# Substitutions in a minibinder against a phasin domain-containing protein

The target was a phasin domain-containing protein, or possibly one domain of it: MSAQFENRFTSQFASAAARANQLALETLEQNINATSSFFGEFAQARDLGAYQTLWPKGLQVARDNLERLASVNQEVVGLGLKMSSELGQFTRQQFDTGSETAGAAGKTRRT

The starting design was a 68-residue minibinder: NHHNLSPDEREVERLRSIIMGIPGIMAAGNRVFAEAVELAGRHRDEAARRVREFIRDARRALDVLEAA

Computed backbone of the complex, before any changes:
Amino acid sequence: MSAQFENRFTSQFASAAARANQLALETLEQNINATSSFFGEFAQARDLGAYQTLWPKGLQVARDNLERLASVNQEVVGLGLKMSSELGQFTRQQFDTGSETAGAAGKTRRT
Amino acid sequence: NHHNLSPDEREVERLRSIIMGIPGIMAAGNRVFAEAVELAGRHRDEAARRVREFIRDARRALDVLEAA
Repeated sequence: MSAQFENRFTSQFASAAARANQLALETLEQNINATSSFFGEFAQARDLGAYQTLWPKGLQVARDNLERLASVNQEVVGLGLKMSSELGQFTRQQFDTGSETAGAAGKTRRT
Repeated sequence: NHHNLSPDEREVERLRSIIMGIPGIMAAGNRVFAEAVELAGRHRDEAARRVREFIRDARRALDVLEAA
């Protein structure tokens, strides 16, 4: 009956999934670039002074990379919570009681 | 071997060892996260949990390296 209702829900879910994937790819690129930049500096080090500067910098780069992963993981969880809230609100408005739309699970089952 | 190294050369060796402990942690973090992204469409809660658990353990490992 309500094809517009199901199309709207599917569109909102697809948009949240696309945003999460974009955030993930941007974060991995940032981490790879920061790691590459640091080890480029490490490869040029020649003396004690250089290593004394590099080791705390390397720890900070690693902590920054982990913080980026933690932040995007939190943001992706937030997108999922937003989707769950919007689904509940949308379901109540439509009075449909349980058309459980299967998520787009097939492609992400890869191992 | 340490027995022929000056104090400065011994310190360089120590600092290089600390630095060389870092890349494995960073690569593993990127790998765990990339794998979690692939799982997220089907197993979102599990994917998020794997990332959180790894980040906690990685922070602890970095603390150990910093104390060395």

The site was an extended, largely hydrophobic surface on the target's helices. The binder's first helix ran from target Leu48, past the aromatic Tyr51, Trp55, Phe42, Phe38 and Phe39, to Leu28 and Ala24. Its second helix lay along the target from Leu59 to Asn73, where Arg63 and Glu67 offered charged partners. All structures and changes in binding described here were computed, not measured.

1. Under L62Y, predicted affinity for the target went down. In the starting design, Leu62 on the binder's second helix rested against target Ala62 and Arg63. The mutant could not be placed reliably on the target, so its contacts were unknown. The rigid tyrosine ring may have been too large for a space that suited leucine.

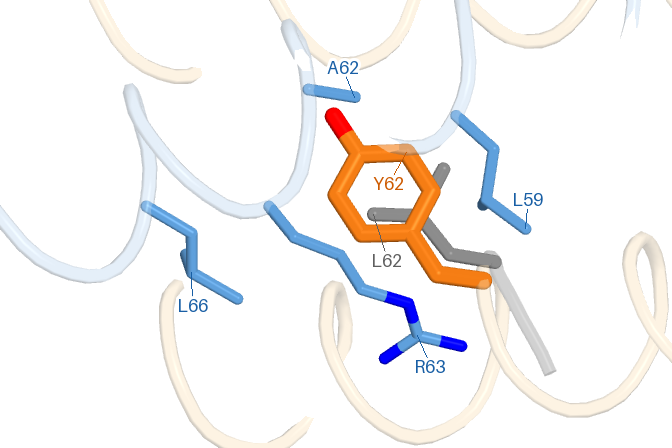
L62Y, with the old side chain in gray, the new one in orange, and target Leu59, Ala62, Arg63 and Leu66 in blue. Here and below, any dashes link polar atoms that lie close in one sampled model; some don't hold up in repeat predictions, and the text doesn't count them.

2. When G41L was introduced, the verdict for predicted binding was impairment. Gly41, late in the binder's first helix, had no consistent target contact, and the leucine mutant gave no trustworthy binding arrangement. Contacts therefore offered no explanation, although glycine near a helix end often permits backbone angles that leucine adopts poorly.

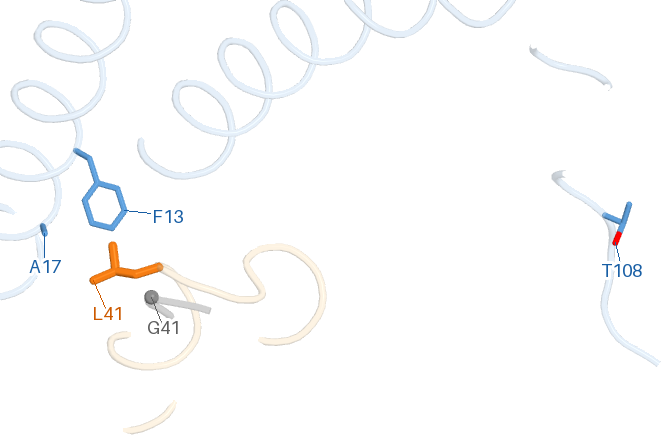
G41L, shown with target Phe13, Ala17 and Thr108.

3. Mutant A58Y showed diminished binding in the prediction. The small Ala58 on the binder's second helix had touched target Leu66, whereas with tyrosine the binder's placement became uncertain. A bulky ring probably fitted badly where the helices came so close. The starting design remained the running best.

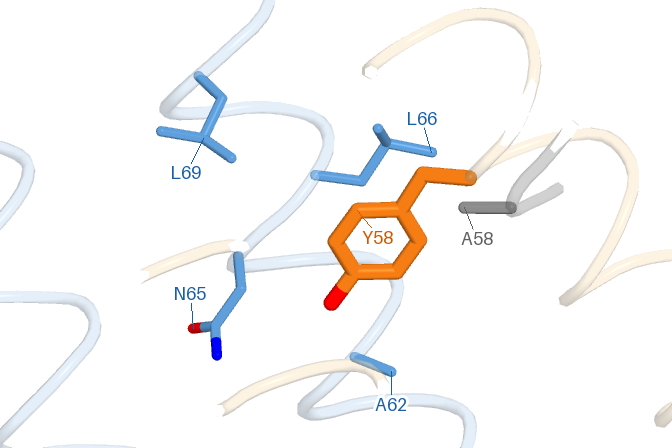
A58Y, shown with target Ala62, Asn65, Leu66 and Leu69.

4. I'd call P23M a winner by a large margin for predicted binding. Pro23, within the binder's first helix, had touched only target Phe39, while methionine reached Phe38, Phe39 and Phe42. Binder Ile19 also gained target Tyr51, and binder Met26 gained target Phe38 and Gly58, though binder Asn30 lost target Leu28. The flexible, nonpolar methionine plausibly filled the aromatic cluster better. Removing proline, which cannot donate a backbone hydrogen bond, may also have steadied the helix. This mutant became the running best.

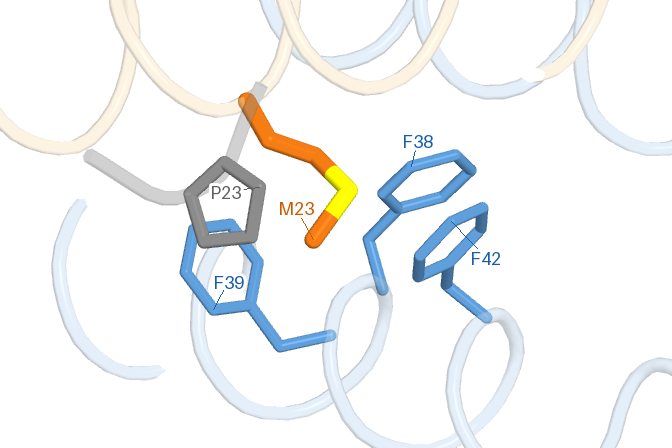
P23M, shown with target Phe38, Phe39 and Phe42.

5. Under F54L, computed affinity held steady. Phe54 on the binder's second helix had only grazed target Leu66, and leucine made similarly faint contact with target Leu69. Neither seemed to contribute much to the interface. The substitution was not carried forward, since a tie left the running best in place.

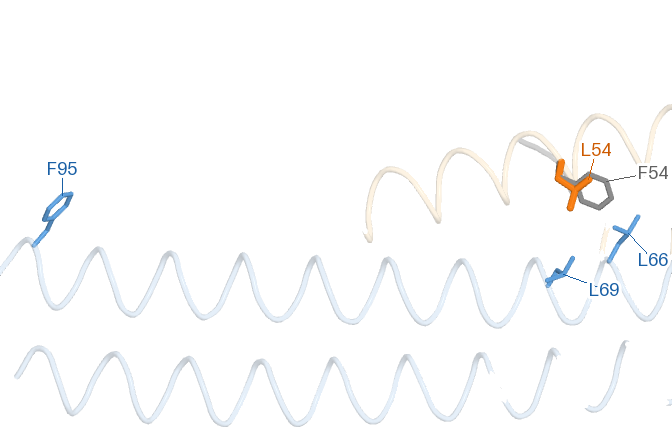
F54L, shown with target Leu66, Leu69 and Phe95.

6. With M20R introduced, the prediction for binding was essentially no change. Methionine and arginine at this first-helix position both lay against target Phe42. Arginine has a hydrocarbon stretch below its charged tip, which may have stood in for methionine. The running best kept Met20.

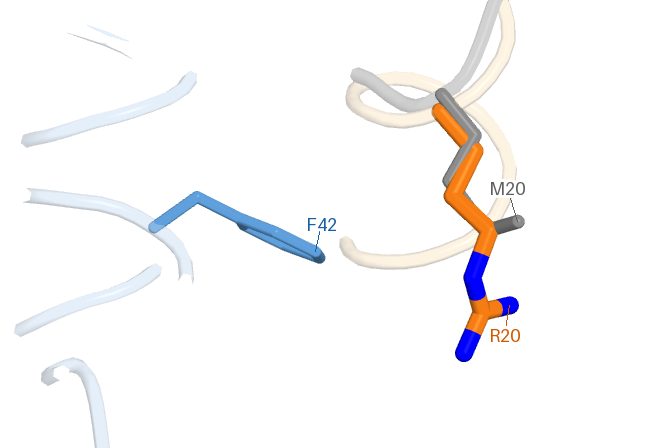
M20R, shown with target Phe42.

7. Mutant A58Q preserved modelled binding. Glutamine gave up alanine's contact with target Leu66, and the binder shifted. Binder Ala34 gained target Leu28, while binder Arg44 lost target Val76, and binder Ala48 and Val51 lost their respective backbone hydrogen bond and packing with target Asn73. The complex could apparently adjust to a flexible side chain here more readily than to tyrosine, but with no net benefit. Ala58 stayed.

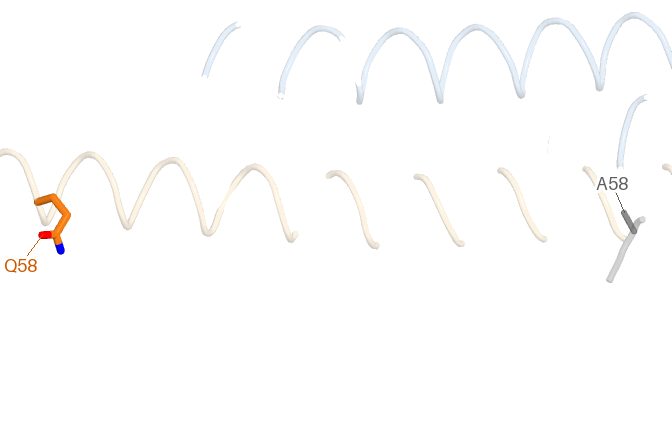
A58Q, with the previous binder superimposed on the new pose and no target residue near enough to draw.

8. I'd call A47W neutral for predicted binding. Ala47 on the binder's second helix had no stable partner, and even tryptophan only brushed target Asn73. A large hydrophobic group generally helps when it becomes buried, and this one seemed to find little to cover. It was not kept.

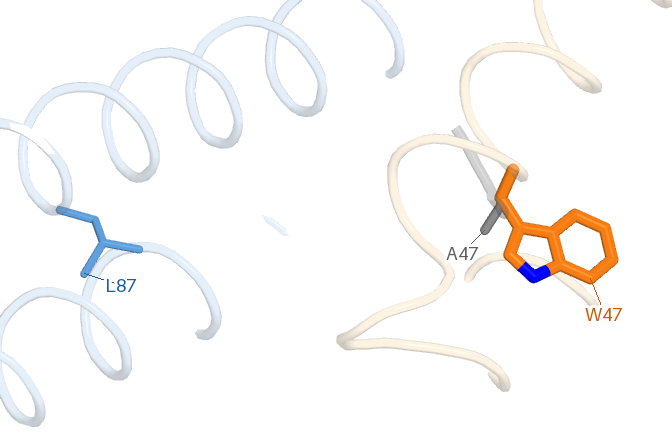
A47W, shown with target Leu87.

9. Under F33H, predicted affinity went up. Phe33 on the binder's first helix had sat among target Ala24, Thr27, Leu28, Leu69 and Val72. Histidine still packed against Thr27, Leu28 and Leu69, lost Val72, and formed a hydrogen bond to the backbone of Ala24. Its smaller, nitrogen-bearing ring thus kept most of the packing and added a directional polar bond, which probably accounted for the gain. F33H joined P23M in the running best.

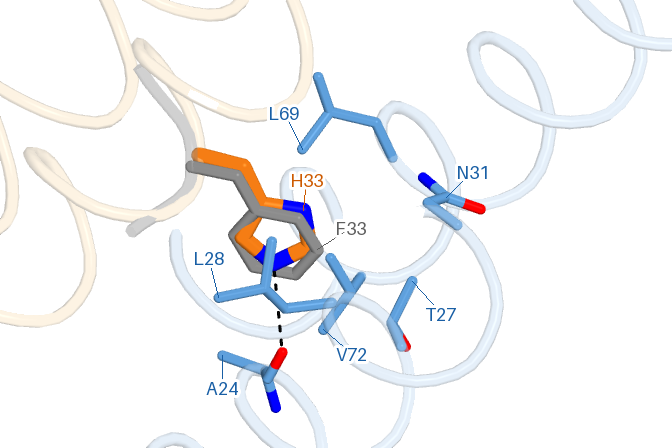
F33H, shown with target Ala24, Thr27, Leu28, Asn31, Leu69 and Val72.

10. When N30Q was introduced, modelled binding was impaired. In the running best, Asn30 on the first helix touched target Asn31 and Ile32 and hydrogen-bonded to Thr35. Glutamine retained only Ile32. Both side chains end in an amide, so the likely problem was length, with the extra methylene carrying the amide out of bonding position. Asn30 was retained.

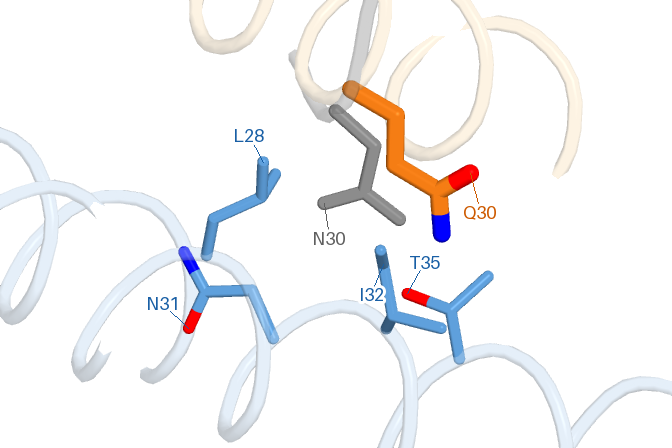
N30Q, shown with target Leu28, Asn31, Ile32 and Thr35.

11. Mutant M26R had greatly diminished predicted binding. Met26 on the binder's first helix had nestled among target Thr35, Phe38, Gly58, Val61 and Ala62, in the middle of the site. With arginine, no dependable model of the complex emerged. Burying a charge in this mostly nonpolar pocket would presumably have cost it its surrounding water without supplying a partner. The running best was unchanged.

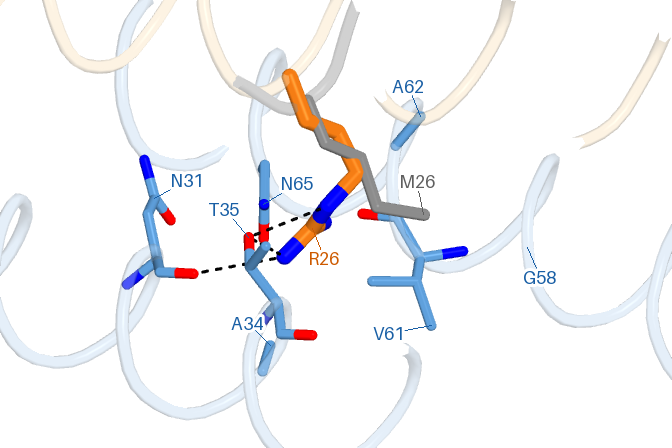
M26R, shown with target residues including Thr35, Gly58, Val61 and Ala62.

12. I'd call R50Y neutral for computed binding. Neither arginine nor tyrosine at this second-helix position made a lasting contact with the target. Exchanging a charge for an aromatic ring apparently mattered little without a partner, and the binder kept Arg50.

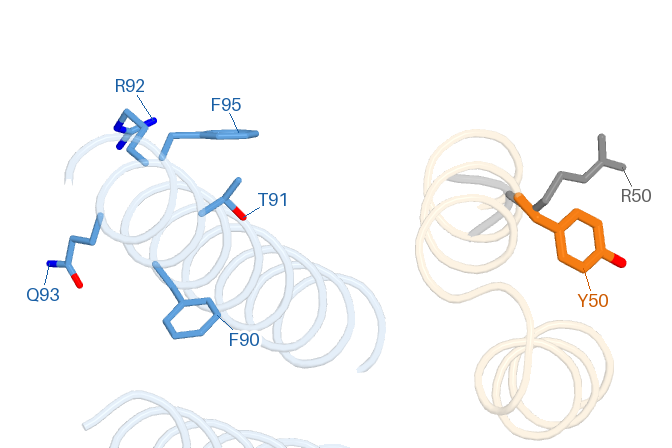
R50Y, shown with target Phe90, Thr91, Arg92, Gln93 and Phe95.

13. Under D63S, expected affinity stayed about level. Asp63 on the binder's second helix had formed a salt bridge with target Arg63, and serine put no steady contact in its place. Salt bridges exposed to water often contribute little, and binder Glu66, which also paired with that arginine, may have made this one dispensable. Asp63 remained.

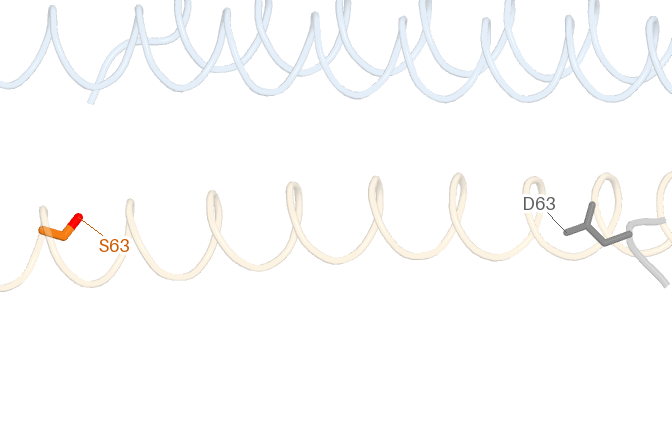
D63S, with the previous binder overlaid on the new pose and no target residue within drawing range.

14. With H33Y introduced, the predicted verdict for binding was impairment. Tyrosine packed against target Ala24, Thr27, Leu28, Leu69 and Val72, as phenylalanine had, but lacked histidine's hydrogen bond to the Ala24 backbone. Both larger rings had now fared worse than histidine, suggesting that a well-placed polar atom mattered more here than broader packing. His33 stayed in the running best.

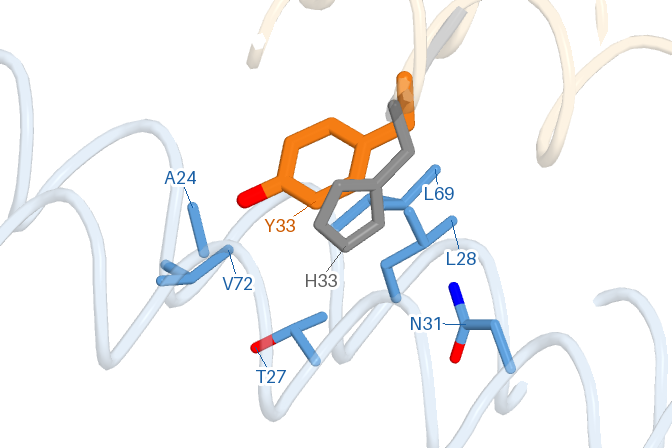
H33Y, shown with target Ala24, Thr27, Leu28, Asn31, Leu69 and Val72.

15. Mutant H43D had greatly enhanced predicted binding. Position 43 lay in the loop between the binder's helices, and neither histidine nor aspartate touched the target consistently, so contacts did not explain the gain. Aspartate just before a helix can cap its exposed backbone amides, and it might have stabilized the binder's second helix that way, but this was conjecture. H43D was carried forward with P23M and F33H.

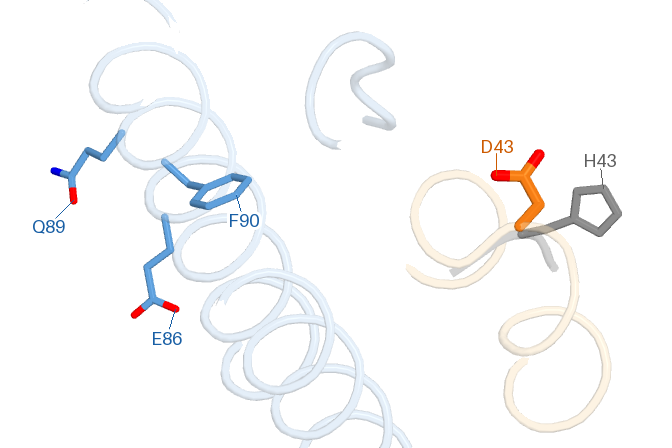
H43D, shown with target Glu86, Gln89 and Phe90.

16. I'd call R44P neutral for modelled binding. Arg44, at the start of the binder's second helix, had leaned on target Val76, and proline lost that contact at no evident cost. Proline is usually easier to accommodate at the beginning of a helix than in the middle, which may explain the contrast with binder position 23. The substitution was not kept.

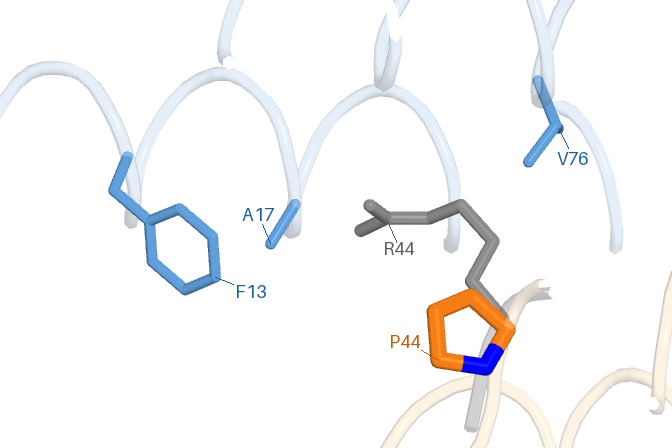
R44P, shown with target Phe13, Ala17 and Val76.

17. Under R16I, predicted affinity held steady. Arg16 on the binder's first helix had packed against target Phe42 and Tyr51 and hydrogen-bonded to the latter. Isoleucine touched both rings without that bond, suggesting that nonpolar contact was sufficient here. The running best retained arginine.

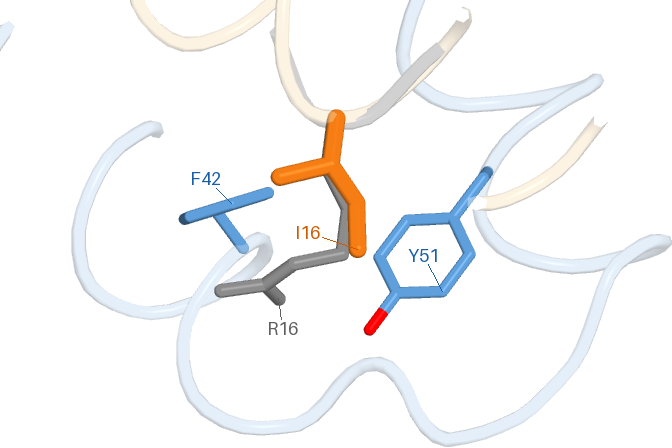
R16I, shown with target Phe42 and Tyr51.

18. When M26I was introduced, computed binding showed no real change. Isoleucine kept target Thr35, Val61 and Ala62 and touched Phe39 in place of Phe38 and Gly58. Nearby, binder Asn30 lost its packing against target Asn31 and Ile32. Set beside M26R, this suggested that the pocket accepted a different hydrophobic shape much more readily than a charge. Met26 stayed.

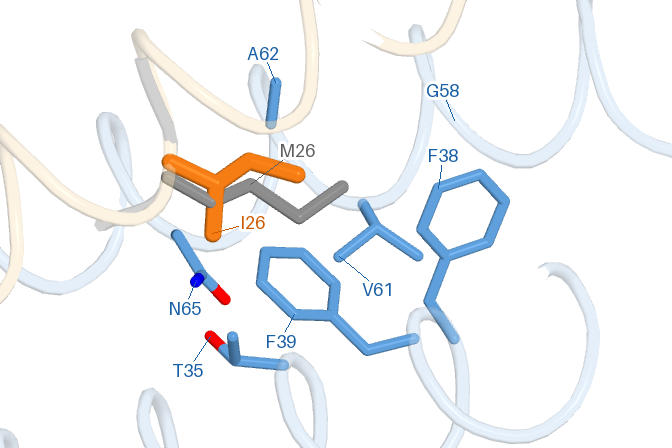
M26I, shown with target residues including Thr35, Phe38, Phe39, Val61 and Ala62.

19. Mutant M23P had diminished binding in the prediction. The restored proline touched target Phe38 and Phe39 but fell short of Phe42, and binder Met26 lost target Gly58. This agreed with the earlier comparison at this position, where methionine's reach and ease within a helix were the likely advantages. Met23 was retained.

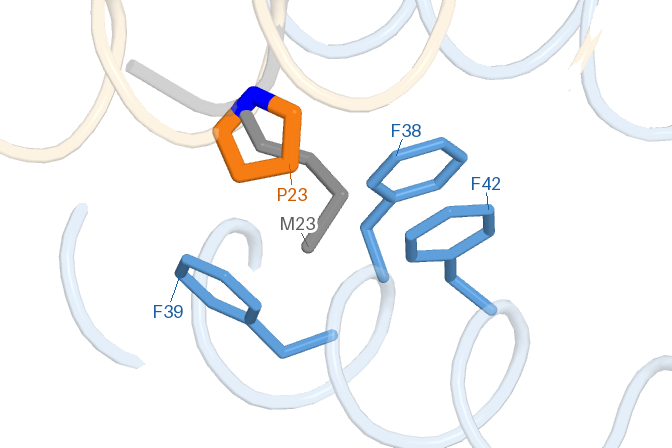
M23P, shown with target Phe38, Phe39 and Phe42.

The best design overall was P23M/F33H/H43D, which had a confidently modelled interface and was predicted to bind far better than the starting design.

Its sequence was: NHHNLSPDEREVERLRSIIMGIMGIMAAGNRVHAEAVELAGRDRDEAARRVREFIRDARRALDVLEAA

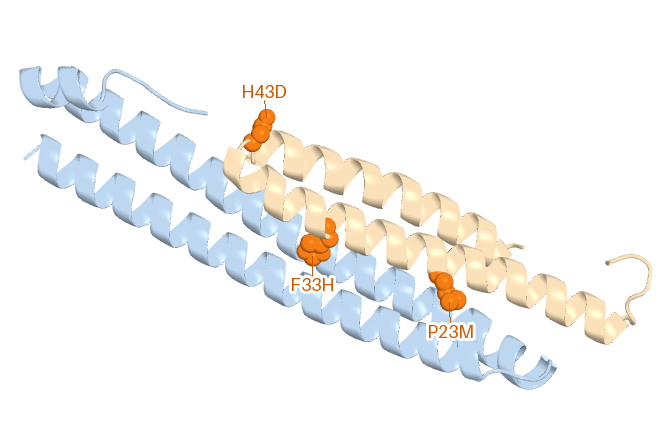
The whole final complex, with the target in pale blue, the binder in pale orange, and the side chains changed by P23M/F33H/H43D as orange spheres.

The predictions favored a binder whose first helix laid a hydrophobic face across the target's aromatic residues. Binder Leu15, Ile19 and Ile22 contributed to that face, though they were never varied. Position 23 did best with methionine reaching target Phe38, Phe39 and Phe42, and position 26 called for a nonpolar side chain, either methionine or isoleucine. Farther along, the predictions favored precisely sized polar residues, with binder Asn30 bonding to target Thr35 and binder His33 to the backbone of target Ala24. On the binder's second helix, Ala58 and Leu62 suited the close approach to the target. In its loop, Asp43 was strongly preferred for reasons the contacts did not reveal.

The choices predicted to weaken binding were proline at binder position 23, arginine at 26, glutamine at 30, phenylalanine or tyrosine at 33, leucine at 41, and tyrosine at 58 or 62. Binder positions 16, 20, 44, 47, 50, 54 and 63 each tolerated the one substitution tried there, with no clear predicted gain.